The target was the anti-sigma factor antagonist from Kibdelosporangium phytohabitans.

Target sequence: MKQLLRIAAGQVRAAWVLSVAGEIDLSTVDQLDKAVVAAVNEAAGGLVVLDLTEVTFLSSNGMASLLQGNELAATAGIDVRVVVAASGAVRRALEITGLMEFLAIYPTLSDALTL

Starting antibody Fv, numbered sequentially along each chain: VH: QVQLQQSGPEVVKPGASVKMSCKASGYTFTDYAMHWVRQKPGQGLDWIGYIDPEDGDTDYDEKFKGKATLTSDTSTSTAYMELSSLRSEDTAVYYCARNASKFKNVGPLFYWGQGTLVTVSS VL: DIVMTQSPDSLAVSLGERVTMNCKSSQSLLDEEYELNYLAWYQQKPGQSPKLLIYWVVIRASGVPDRFSGSGSGTDFTLTISSVQAEDVAVYYCQQFYSGITFGGGTKLEIK

A model of the two together, with the target as the first chain:
Amino acid sequence: MKQLLRIAAGQVRAAWVLSVAGEIDLSTVDQLDKAVVAAVNEAAGGLVVLDLTEVTFLSSNGMASLLQGNELAATAGIDVRVVVAASGAVRRALEITGLMEFLAIYPTLSDALTL
Amino acid sequence: QVQLQQSGPEVVKPGASVKMSCKASGYTFTDYAMHWVRQKPGQGLDWIGYIDPEDGDTDYDEKFKGKATLTSDTSTSTAYMELSSLRSEDTAVYYCARNASKFKNVGPLFYWGQGTLVTVSS
Amino acid sequence: DIVMTQSPDSLAVSLGERVTMNCKSSQSLLDEEYELNYLAWYQQKPGQSPKLLIYWVVIRASGVPDRFSGSGSGTDFTLTISSVQAEDVAVYYCQQFYSGITFGGGTKLEIK
Repeated sequence: MKQLLRIAAGQVRAAWVLSVAGEIDLSTVDQLDKAVVAAVNEAAGGLVVLDLTEVTFLSSNGMASLLQGNELAATAGIDVRVVVAASGAVRRALEITGLMEFLAIYPTLSDALTL
Repeated sequence: QVQLQQSGPEVVKPGASVKMSCKASGYTFTDYAMHWVRQKPGQGLDWIGYIDPEDGDTDYDEKFKGKATLTSDTSTSTAYMELSSLRSEDTAVYYCARNASKFKNVGPLFYWGQGTLVTVSS
Repeated sequence: DIVMTQSPDSLAVSLGERVTMNCKSSQSLLDEEYELNYLAWYQQKPGQSPKLLIYWVVIRASGVPDRFSGSGSGTDFTLTISSVQAEDVAVYYCQQFYSGITFGGGTKLEIK
């Protein structure tokens, strides 16, 4: 049985940060989608940060969800930055699929929050 | 904007060779493999092979080994395919197409050239 | 070699209808380490080059309308168009990239 997805949201300086933990797959992706929509609505400073450093698995459905959320935010004039550790399964999956170049990827939350 | 501009149509006789080009722009040429695909008139798509412009690595579908030769020129961001010993059944449109990922040479084909028609006629 | 078999060979539908087309591979395309299936779909309109529609089964390429979706795993895959438009007249090809590259024979979509 796959682990549940856990999402915490909050303002950190000028960014609305979603801290995501667990597995992003077909069974959990609706939860992520709803959280991203909410974050785009809450991002008063125009920046949403998706912190995926505690994500242990990212399926192709999860990758499609990230790209959809990025497009949604862009339509609303909101920047999205995605935190993915410099190594590990999630980063490798994004590399293999060719998606690194379509997302603004940062190795740490601190980097994603910096001008 | 990523663009793949292919050389113009060729009419050749059986037994001849032809070398066609695919000039890439809008991205770092050496970062992605270039693939080649054949489409005979009214038929589907046949993968020919790829070249990695960074190191010249190539791989071919078995039925094109000895038939197709893939090369590239990094100074002009141009990939080439030479087809040898042409026969009438080699009449087709030949496409170049850029690979999806910097990290693997085989993958989905994100961008396609307009195709080069090769007609082999007696 | 991995053989890709598409069905049906052709179909004709009315505008606005939902369309499904199928693609079957002779071997599993699932990479169990990443739970990724090495499967893409292409659209080729008359007189044009092929265009990538969907890759990794479910990911729409940039600019592809959301009426296009993909599903499946292992050896059985489906492309769905939720509400067919006139501009969707094309041949649709599936492609494996698990071991080399092989395309399916195509499904031709026409409007009645």

All structures and binding outcomes described here were computed rather than measured.

The first candidate, heavy-chain K104R with light-chain Y34V/L36N, underperformed the starting design in silico. Heavy-chain Lys104 had rested against the target's Ile96, which arginine only grazed. Light-chain Tyr34 had covered the target's Arg92, Ala93 and Ile96, whereas valine just brushed Phe57. Light-chain Asn36 hydrogen-bonded to the target's Ser60 but gave up leucine's packing against Ile96 and Thr97. All three mutations loosened contact with Ile96, and the new polar bonds apparently did not compensate.

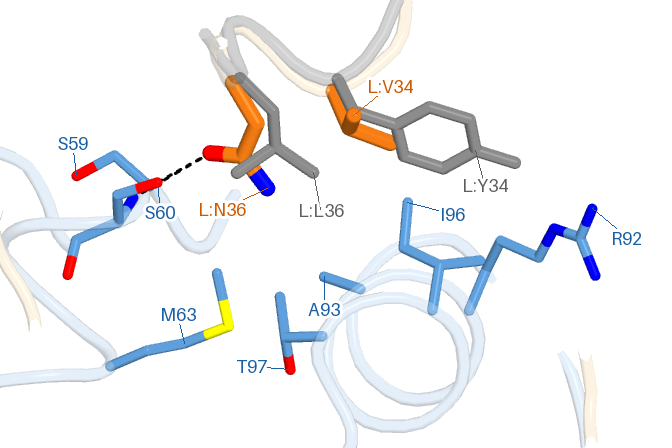
Light-chain L36N and Y34V near the target's Ser60, Arg92, Ile96 and Thr97, with old side chains in gray, new ones in orange and target residues in blue. Dashes in these pictures mark polar contacts in a single prediction; the text counts only contacts that most of the models share.

Light-chain L36I/W56Y/I59V also brought a predicted loss. In CDR-L1, Ile36 met the target's Met63 instead of Ser60, Ile96 and Thr97. In CDR-L2, Tyr56 still lay against the target's Thr97, while the shorter Val59 kept Ala64 but lost Met63. Such conservative exchanges still alter branching and reach, which may have spoiled the fit.

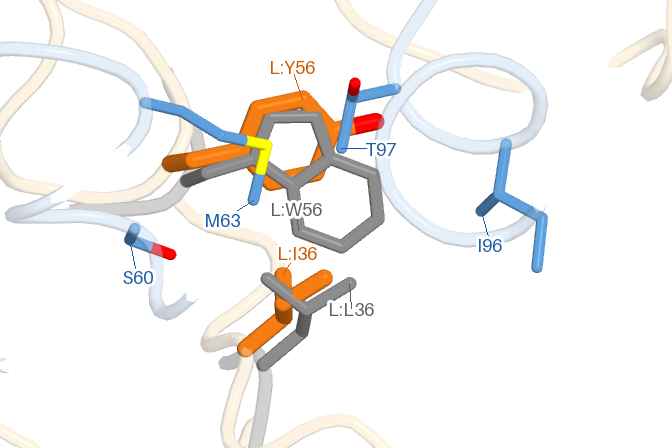
Light-chain L36I and W56Y with the target's Ser60, Met63, Ile96 and Thr97.

Heavy-chain Y32M/S101K with light-chain Y34N left predicted affinity about unchanged, and the starting design was retained. The heavy chain lost the hydrogen bonds from Tyr32 to the target's Glu101 and from Ser101 to the backbone of Glu95, along with Arg98's salt bridge to Glu101. The pose shifted, however. Light-chain Asn34 hydrogen-bonded to the target's Arg92, and light-chain Ile59 reached Leu67 and Leu99, so gains may have balanced losses.

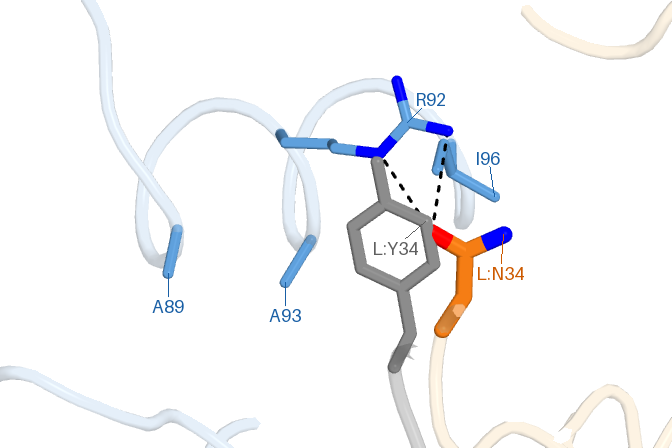
Light-chain Y34N beside the target's Arg92, Ala93 and Ile96.

Predicted affinity rose with heavy-chain F103Y/K104I and light-chain E35Q, and this candidate became the best design so far. In CDR-H3, Tyr103 kept phenylalanine's contact with the target's Glu95 and added Met100. Heavy-chain Ile104 met the target's Ile96 as lysine had, and light-chain Gln35 met Phe57 as glutamate had. Both exchanges removed a charge beside a hydrophobic residue, plausibly making it easier to exclude water, although no mutation was tested alone.

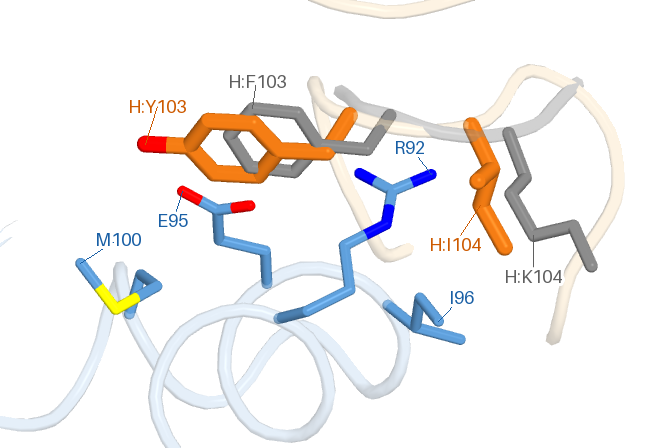
Heavy-chain F103Y and K104I with the target's Glu95, Ile96 and Met100.

Adding heavy-chain N99I and light-chain Y34N/L39F gave a predicted gain, and all three were carried forward. Neither heavy-chain position 99 nor light-chain position 39 had a steady target contact before or after, and light-chain Asn34 only brushed the target's Phe57 and Ile96 in place of tyrosine's broad coverage. Elsewhere, heavy-chain Tyr32 and Ala100 settled against the target's Glu101 and Phe102 respectively, while the salt bridge to Glu101 and the Met100 contact disappeared. These contacts did not clearly explain the gain, which may have come from loop shape.

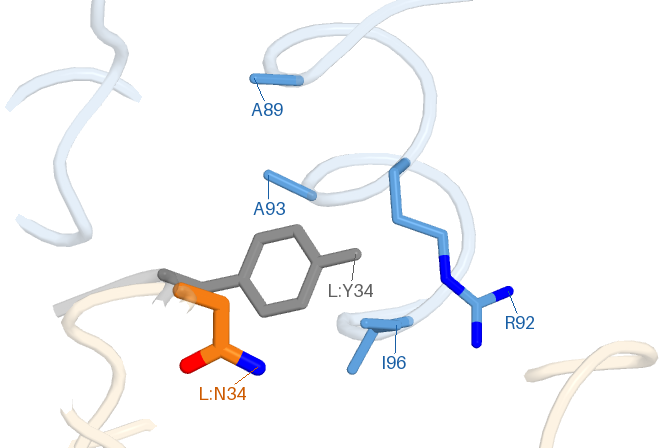
Light-chain Y34N with the target's Ala89, Arg92, Ala93 and Ile96.

Heavy-chain Y111E with light-chain I59V/S62Y was predicted to impair binding severely relative to that new best design. Heavy-chain Tyr111 had lightly touched the target's Phe102. Glutamate lost that contact and may have been unwelcome near the target's acidic Glu101. Light-chain Val59 again fell short of the target's Met63, and light-chain position 62 stayed out of contact. The heavy chain also lost packing against the target's Ile96, Glu101 and Phe102.

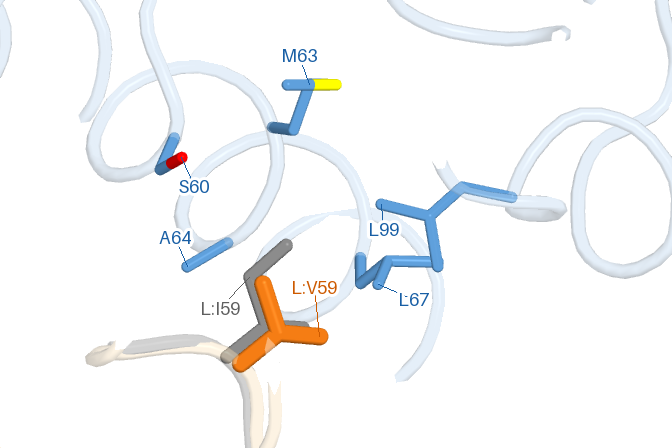
Light-chain I59V facing the target's Met63, Ala64, Leu67 and Leu99.

A large predicted loss followed heavy-chain Y32L with light-chain L36I/I59V. Leucine in CDR-H1 had no hydroxyl to replace Tyr32's hydrogen bond to the target's Glu101. Light-chain Ile36 traded firm contact with the target's Thr97 for several glancing ones, and light-chain Val59 lost Met63. Unlike the earlier candidate with heavy-chain Met32, this one gained no firm contacts in exchange.

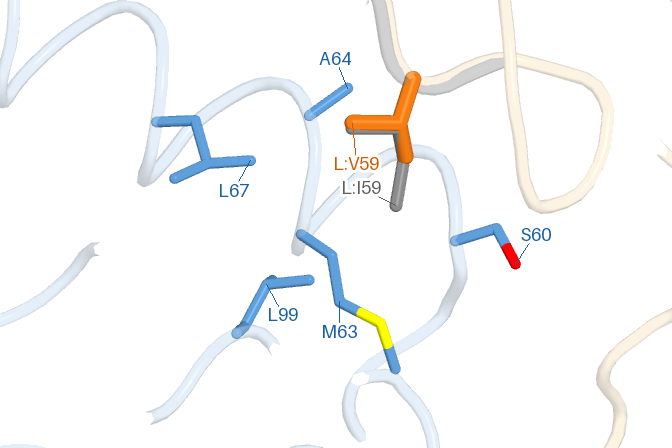
Light-chain I59V with the target's Ser60, Met63 and Ala64.

The next candidate, light-chain W56F/I59H/S62R, underperformed by a wide margin in silico. In the best design so far, light-chain Trp56 lay against the target's Ile96 and Thr97 and hydrogen-bonded to the Thr97 backbone. Phenylalanine preserved the packing but lacked the indole NH to donate that bond. Light-chain His59 touched more target residues than isoleucine had, yet put a polar ring among Met63, Ala64 and Leu99, probably a poor match. Light-chain Arg62 found no partner, and the heavy chain lost its grip on the target's Phe102.

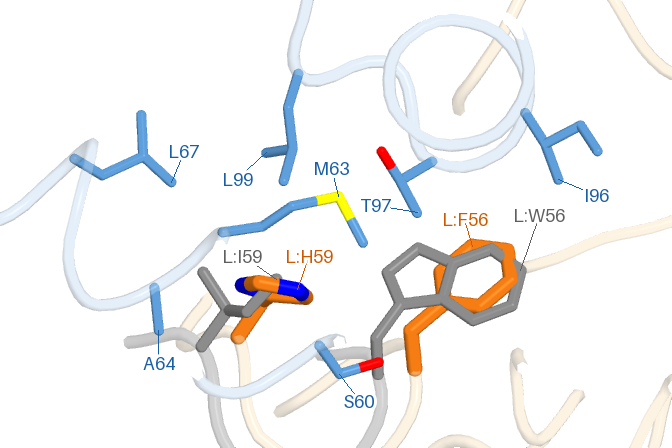
Light-chain I59H and W56F with the target's Met63, Ala64, Ile96, Thr97 and Leu99.

Predicted affinity fell sharply with heavy-chain Y32H and light-chain L36F/Y55E. Heavy-chain His32 scarcely reached the target's Glu101, losing tyrosine's hydrogen bond. The bulkier light-chain Phe36 left the target's Thr97 for Ser59, Ser60 and Ala93. Light-chain Tyr55, a framework residue, had covered the target's Leu99, and glutamate offered that hydrophobic side chain only slight contact and an ill-suited charge.

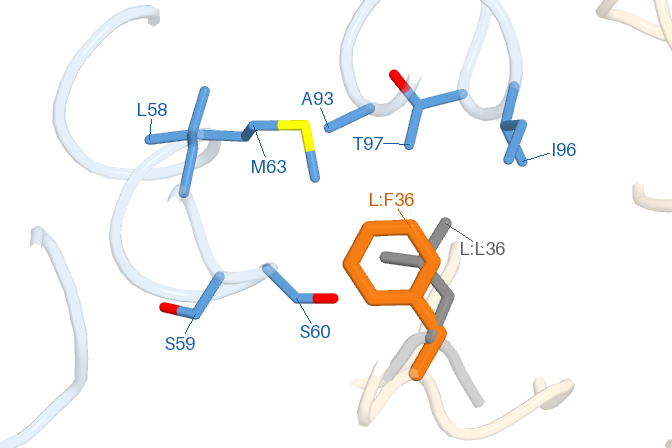
Light-chain L36F among the target's Ser59, Ser60, Ala93 and Thr97.

Heavy-chain A100T/Y111F with light-chain V58W was predicted to be harmful. Heavy-chain Thr100 lost alanine's contact with the target's Phe102, and heavy-chain Phe111 lost tyrosine's light touch on the same residue. Light-chain Trp58 kept valine's contacts with the target's Ser60 and Asn61 and extended to Leu26, but light-chain Leu36 came off Thr97. Extra coverage on one side seemingly failed to make up for losses elsewhere.

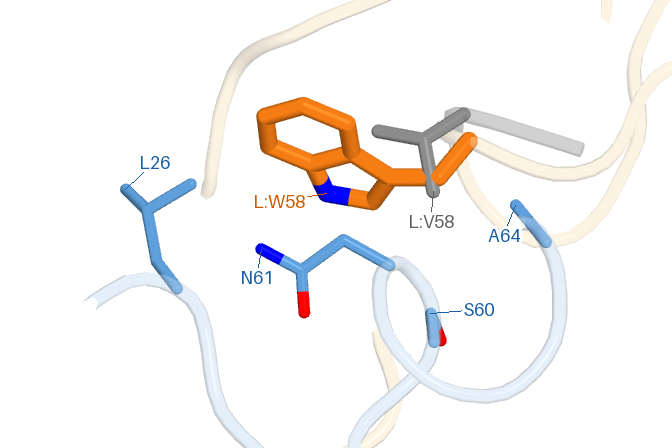
Light-chain V58W with the target's Leu26, Ser60 and Asn61.

Light-chain L36G/Y55G/V58I produced a large predicted loss. The two glycines removed side chains that had covered the target's Thr97 and Leu99, probably leaving gaps and loosening the backbone. Light-chain Ile58 added the target's Ala64 to valine's contacts, but packing against Met63, Glu101 and Phe102 was lost elsewhere.

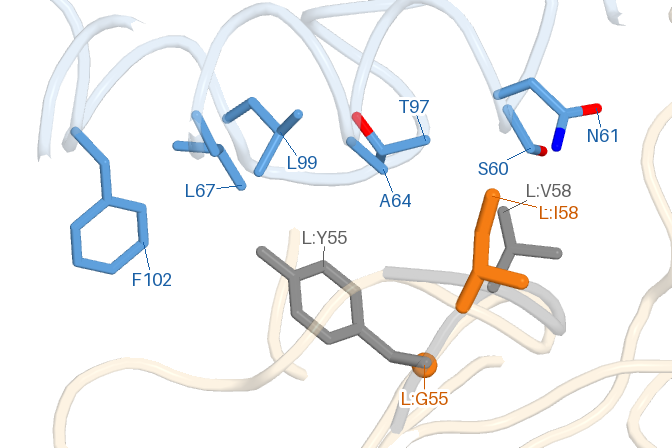
Light-chain V58I and Y55G with the target's Ser60, Asn61, Ala64 and Leu99.

Heavy-chain A100G/S101P with light-chain W56K was predicted to be very harmful. No reliable pose emerged, so new contacts could not be read. The mutations removed the heavy-chain methyl group that had met the target's Phe102, the serine that had bonded to the Glu95 backbone, and the light-chain indole over Ile96 and Thr97. Glycine beside proline could also have reshaped CDR-H3.

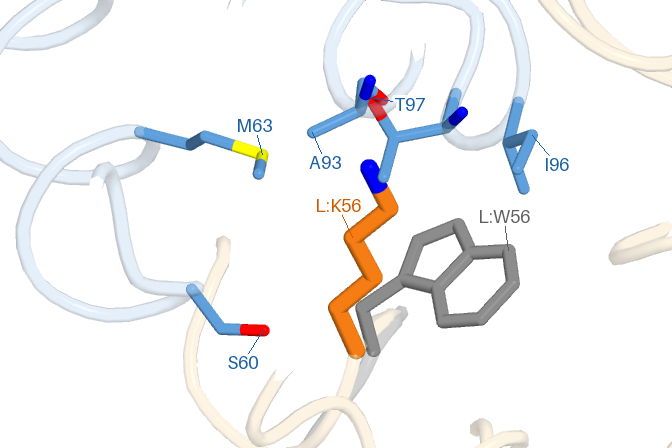
Light-chain W56K, laid onto the earlier design's pose, near the target's Ile96 and Thr97.

With heavy-chain Y111S and light-chain Y38F/W56R, predicted affinity fell steeply. The binding mode was again uncertain. Heavy-chain Tyr111 and light-chain Tyr38 had only skimmed the target's Phe102 and Ile96 respectively, so light-chain Trp56 was the most evident loss. Arginine can donate hydrogen bonds, but its flexible, charged side chain was probably a poor substitute for a broad aromatic ring.

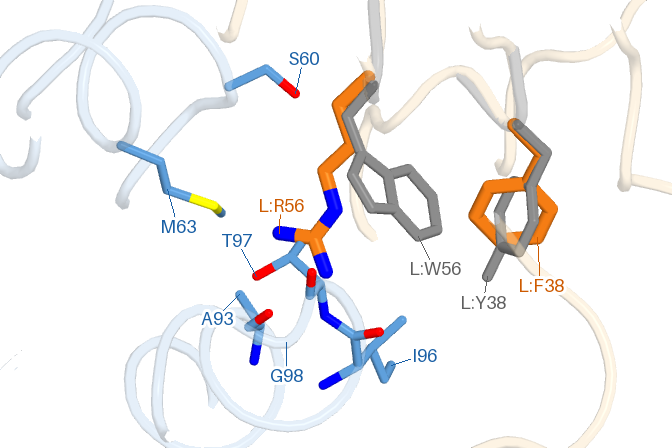
Light-chain W56R and Y38F, laid onto the earlier design's pose, near the target's Ile96, Thr97 and Gly98.

Heavy-chain I104W with light-chain N34Y/S62H underperformed in silico. Heavy-chain Trp104 met the target's Ile96 as isoleucine had. The restored light-chain Tyr34 regained Arg92 and Ile96 on the target, and light-chain His62 formed a new hydrogen bond to Glu71. Meanwhile heavy-chain Ala100 lost the target's Phe102 and light-chain Ile59 lost Met63. The contacts gave no clear reason for the result, though two large rings near Ile96 may have been hard to accommodate.

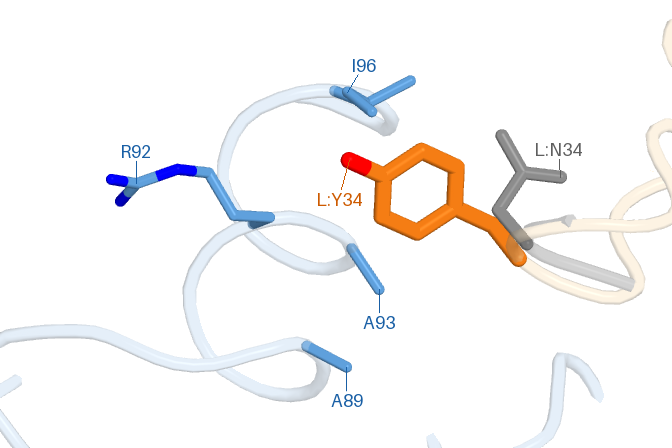
Light-chain N34Y with the target's Arg92, Ala93 and Ile96.

Heavy-chain Y103N with light-chain W56N/I59H was predicted to impair binding greatly. The complex could not be modelled with confidence. Polar residues had replaced the heavy-chain ring against the target's Glu95, the light-chain ring over Ile96 and Thr97, and the light-chain isoleucine against Met63 and Ala64. Together they probably removed too much nonpolar surface.

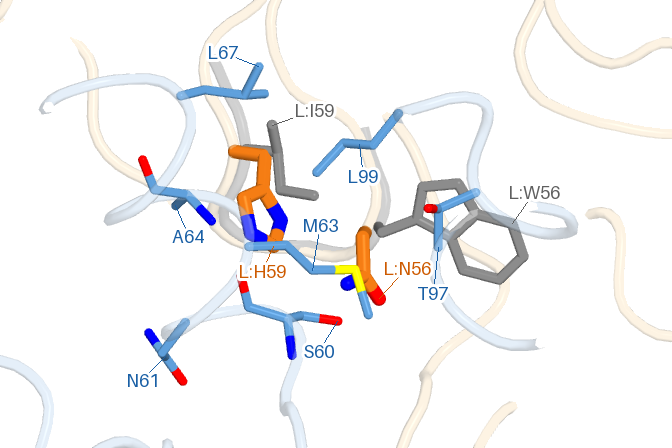
Light-chain I59H and W56N, laid onto the earlier design's pose, with the target's Met63, Ala64, Thr97 and Leu99.

Heavy-chain N105K/V106R with light-chain L30F outperformed the best design so far in silico and replaced it. None of these positions touched the target steadily before or after. Nevertheless, heavy-chain Arg98 recovered its salt bridge to the target's Glu101, heavy-chain Ser101 gained a hydrogen bond to the Ile96 backbone, and light-chain Asn34 settled against Ile96. Some packing against the target's Met63, Glu101 and Phe102 was lost. The benefit was presumably indirect, through loop conformation or added positive charge near the target's glutamates.

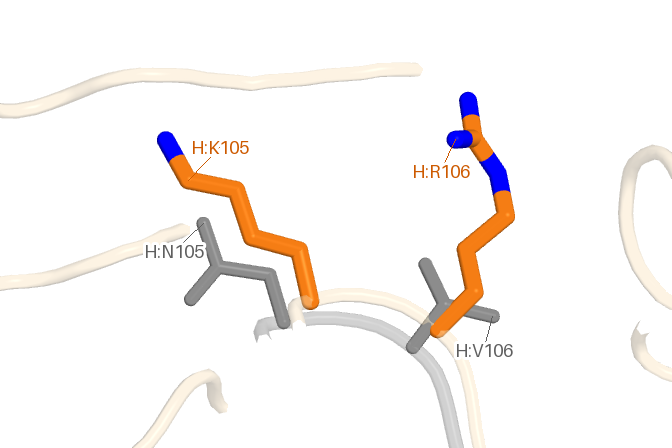
Heavy-chain N105K and V106R, with no target residue close enough to be drawn.

Against that design, heavy-chain Y111R with light-chain L36Y/W56Q gave a large predicted loss. Heavy-chain Tyr111 had by then formed a hydrogen bond to the target's Glu101, and arginine made no steady contact despite its complementary charge. Light-chain Tyr36 lost leucine's contacts with the target's Ile96 and Thr97. Light-chain Gln56 hydrogen-bonded to the target's Ser60 and still touched Thr97, but gave up Ile96 and the Thr97 backbone bond. As in the first candidate, bonding to Ser60 apparently could not offset uncovering Ile96.

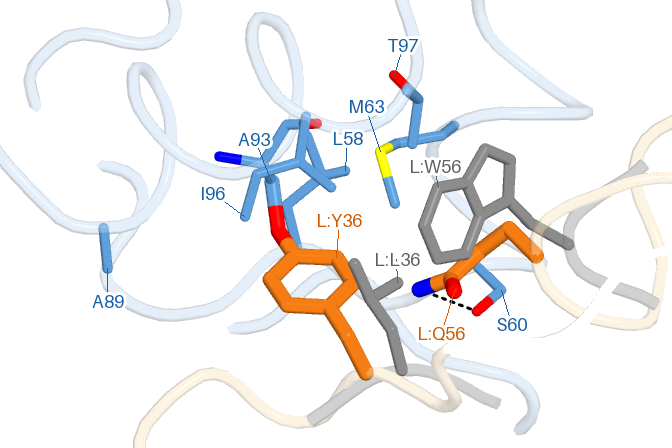
Light-chain W56Q and L36Y with the target's Ser60, Ile96 and Thr97.

The best design overall combined heavy-chain N99I/F103Y/K104I/N105K/V106R with light-chain L30F/Y34N/E35Q/L39F. It far outperformed the starting design in silico, and its interface was predicted with confidence.

Final sequence: VH: QVQLQQSGPEVVKPGASVKMSCKASGYTFTDYAMHWVRQKPGQGLDWIGYIDPEDGDTDYDEKFKGKATLTSDTSTSTAYMELSSLRSEDTAVYYCARIASKYIKRGPLFYWGQGTLVTVSS VL: DIVMTQSPDSLAVSLGERVTMNCKSSQSLFDEENQLNYFAWYQQKPGQSPKLLIYWVVIRASGVPDRFSGSGSGTDFTLTISSVQAEDVAVYYCQQFYSGITFGGGTKLEIK

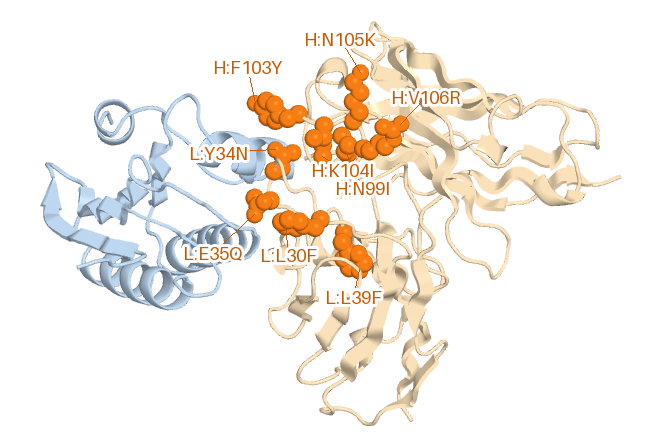
The whole final complex, with the target in pale blue, the binder in pale orange and side chains that differ from the start as orange spheres.

Because mutations always came in groups, preferences at single positions remained inferences. The predictions favored close, largely nonpolar coverage of the target's helical Ile96 and Thr97 by light-chain Leu36 and Trp56 and heavy-chain Ile104. Trp56 supplied both a broad ring and a backbone hydrogen bond, and every candidate that replaced it or Leu36 underperformed in silico. The neighboring target surface favored hydrophobic or aromatic partners: light-chain Tyr55 on Leu99, light-chain Ile59 on Ala64 and Leu99, a compact light-chain Val58 on Ser60 and Asn61, and heavy-chain Phe110 on Phe102. Neutral amides, light-chain Asn34 and Gln35, sat beside the target's Ile96 and Phe57.

On the polar side, the predictions favored hydrogen bonds to the target's Glu101 from heavy-chain Tyr32 and Tyr111, joined by a salt bridge from Arg98. Heavy-chain Ser101 bonded to the target's backbone at Glu95 and Ile96, with heavy-chain Tyr103 against Glu95, although one shifted pose managed without heavy-chain Tyr32 and Ser101. The predictions disfavored placing charge or polar groups in place of the hydrophobic contacts, shortening those side chains, and adding bulk merely to touch more of the target. Added positive charge fared best at heavy-chain positions 105 and 106, outside the contact surface.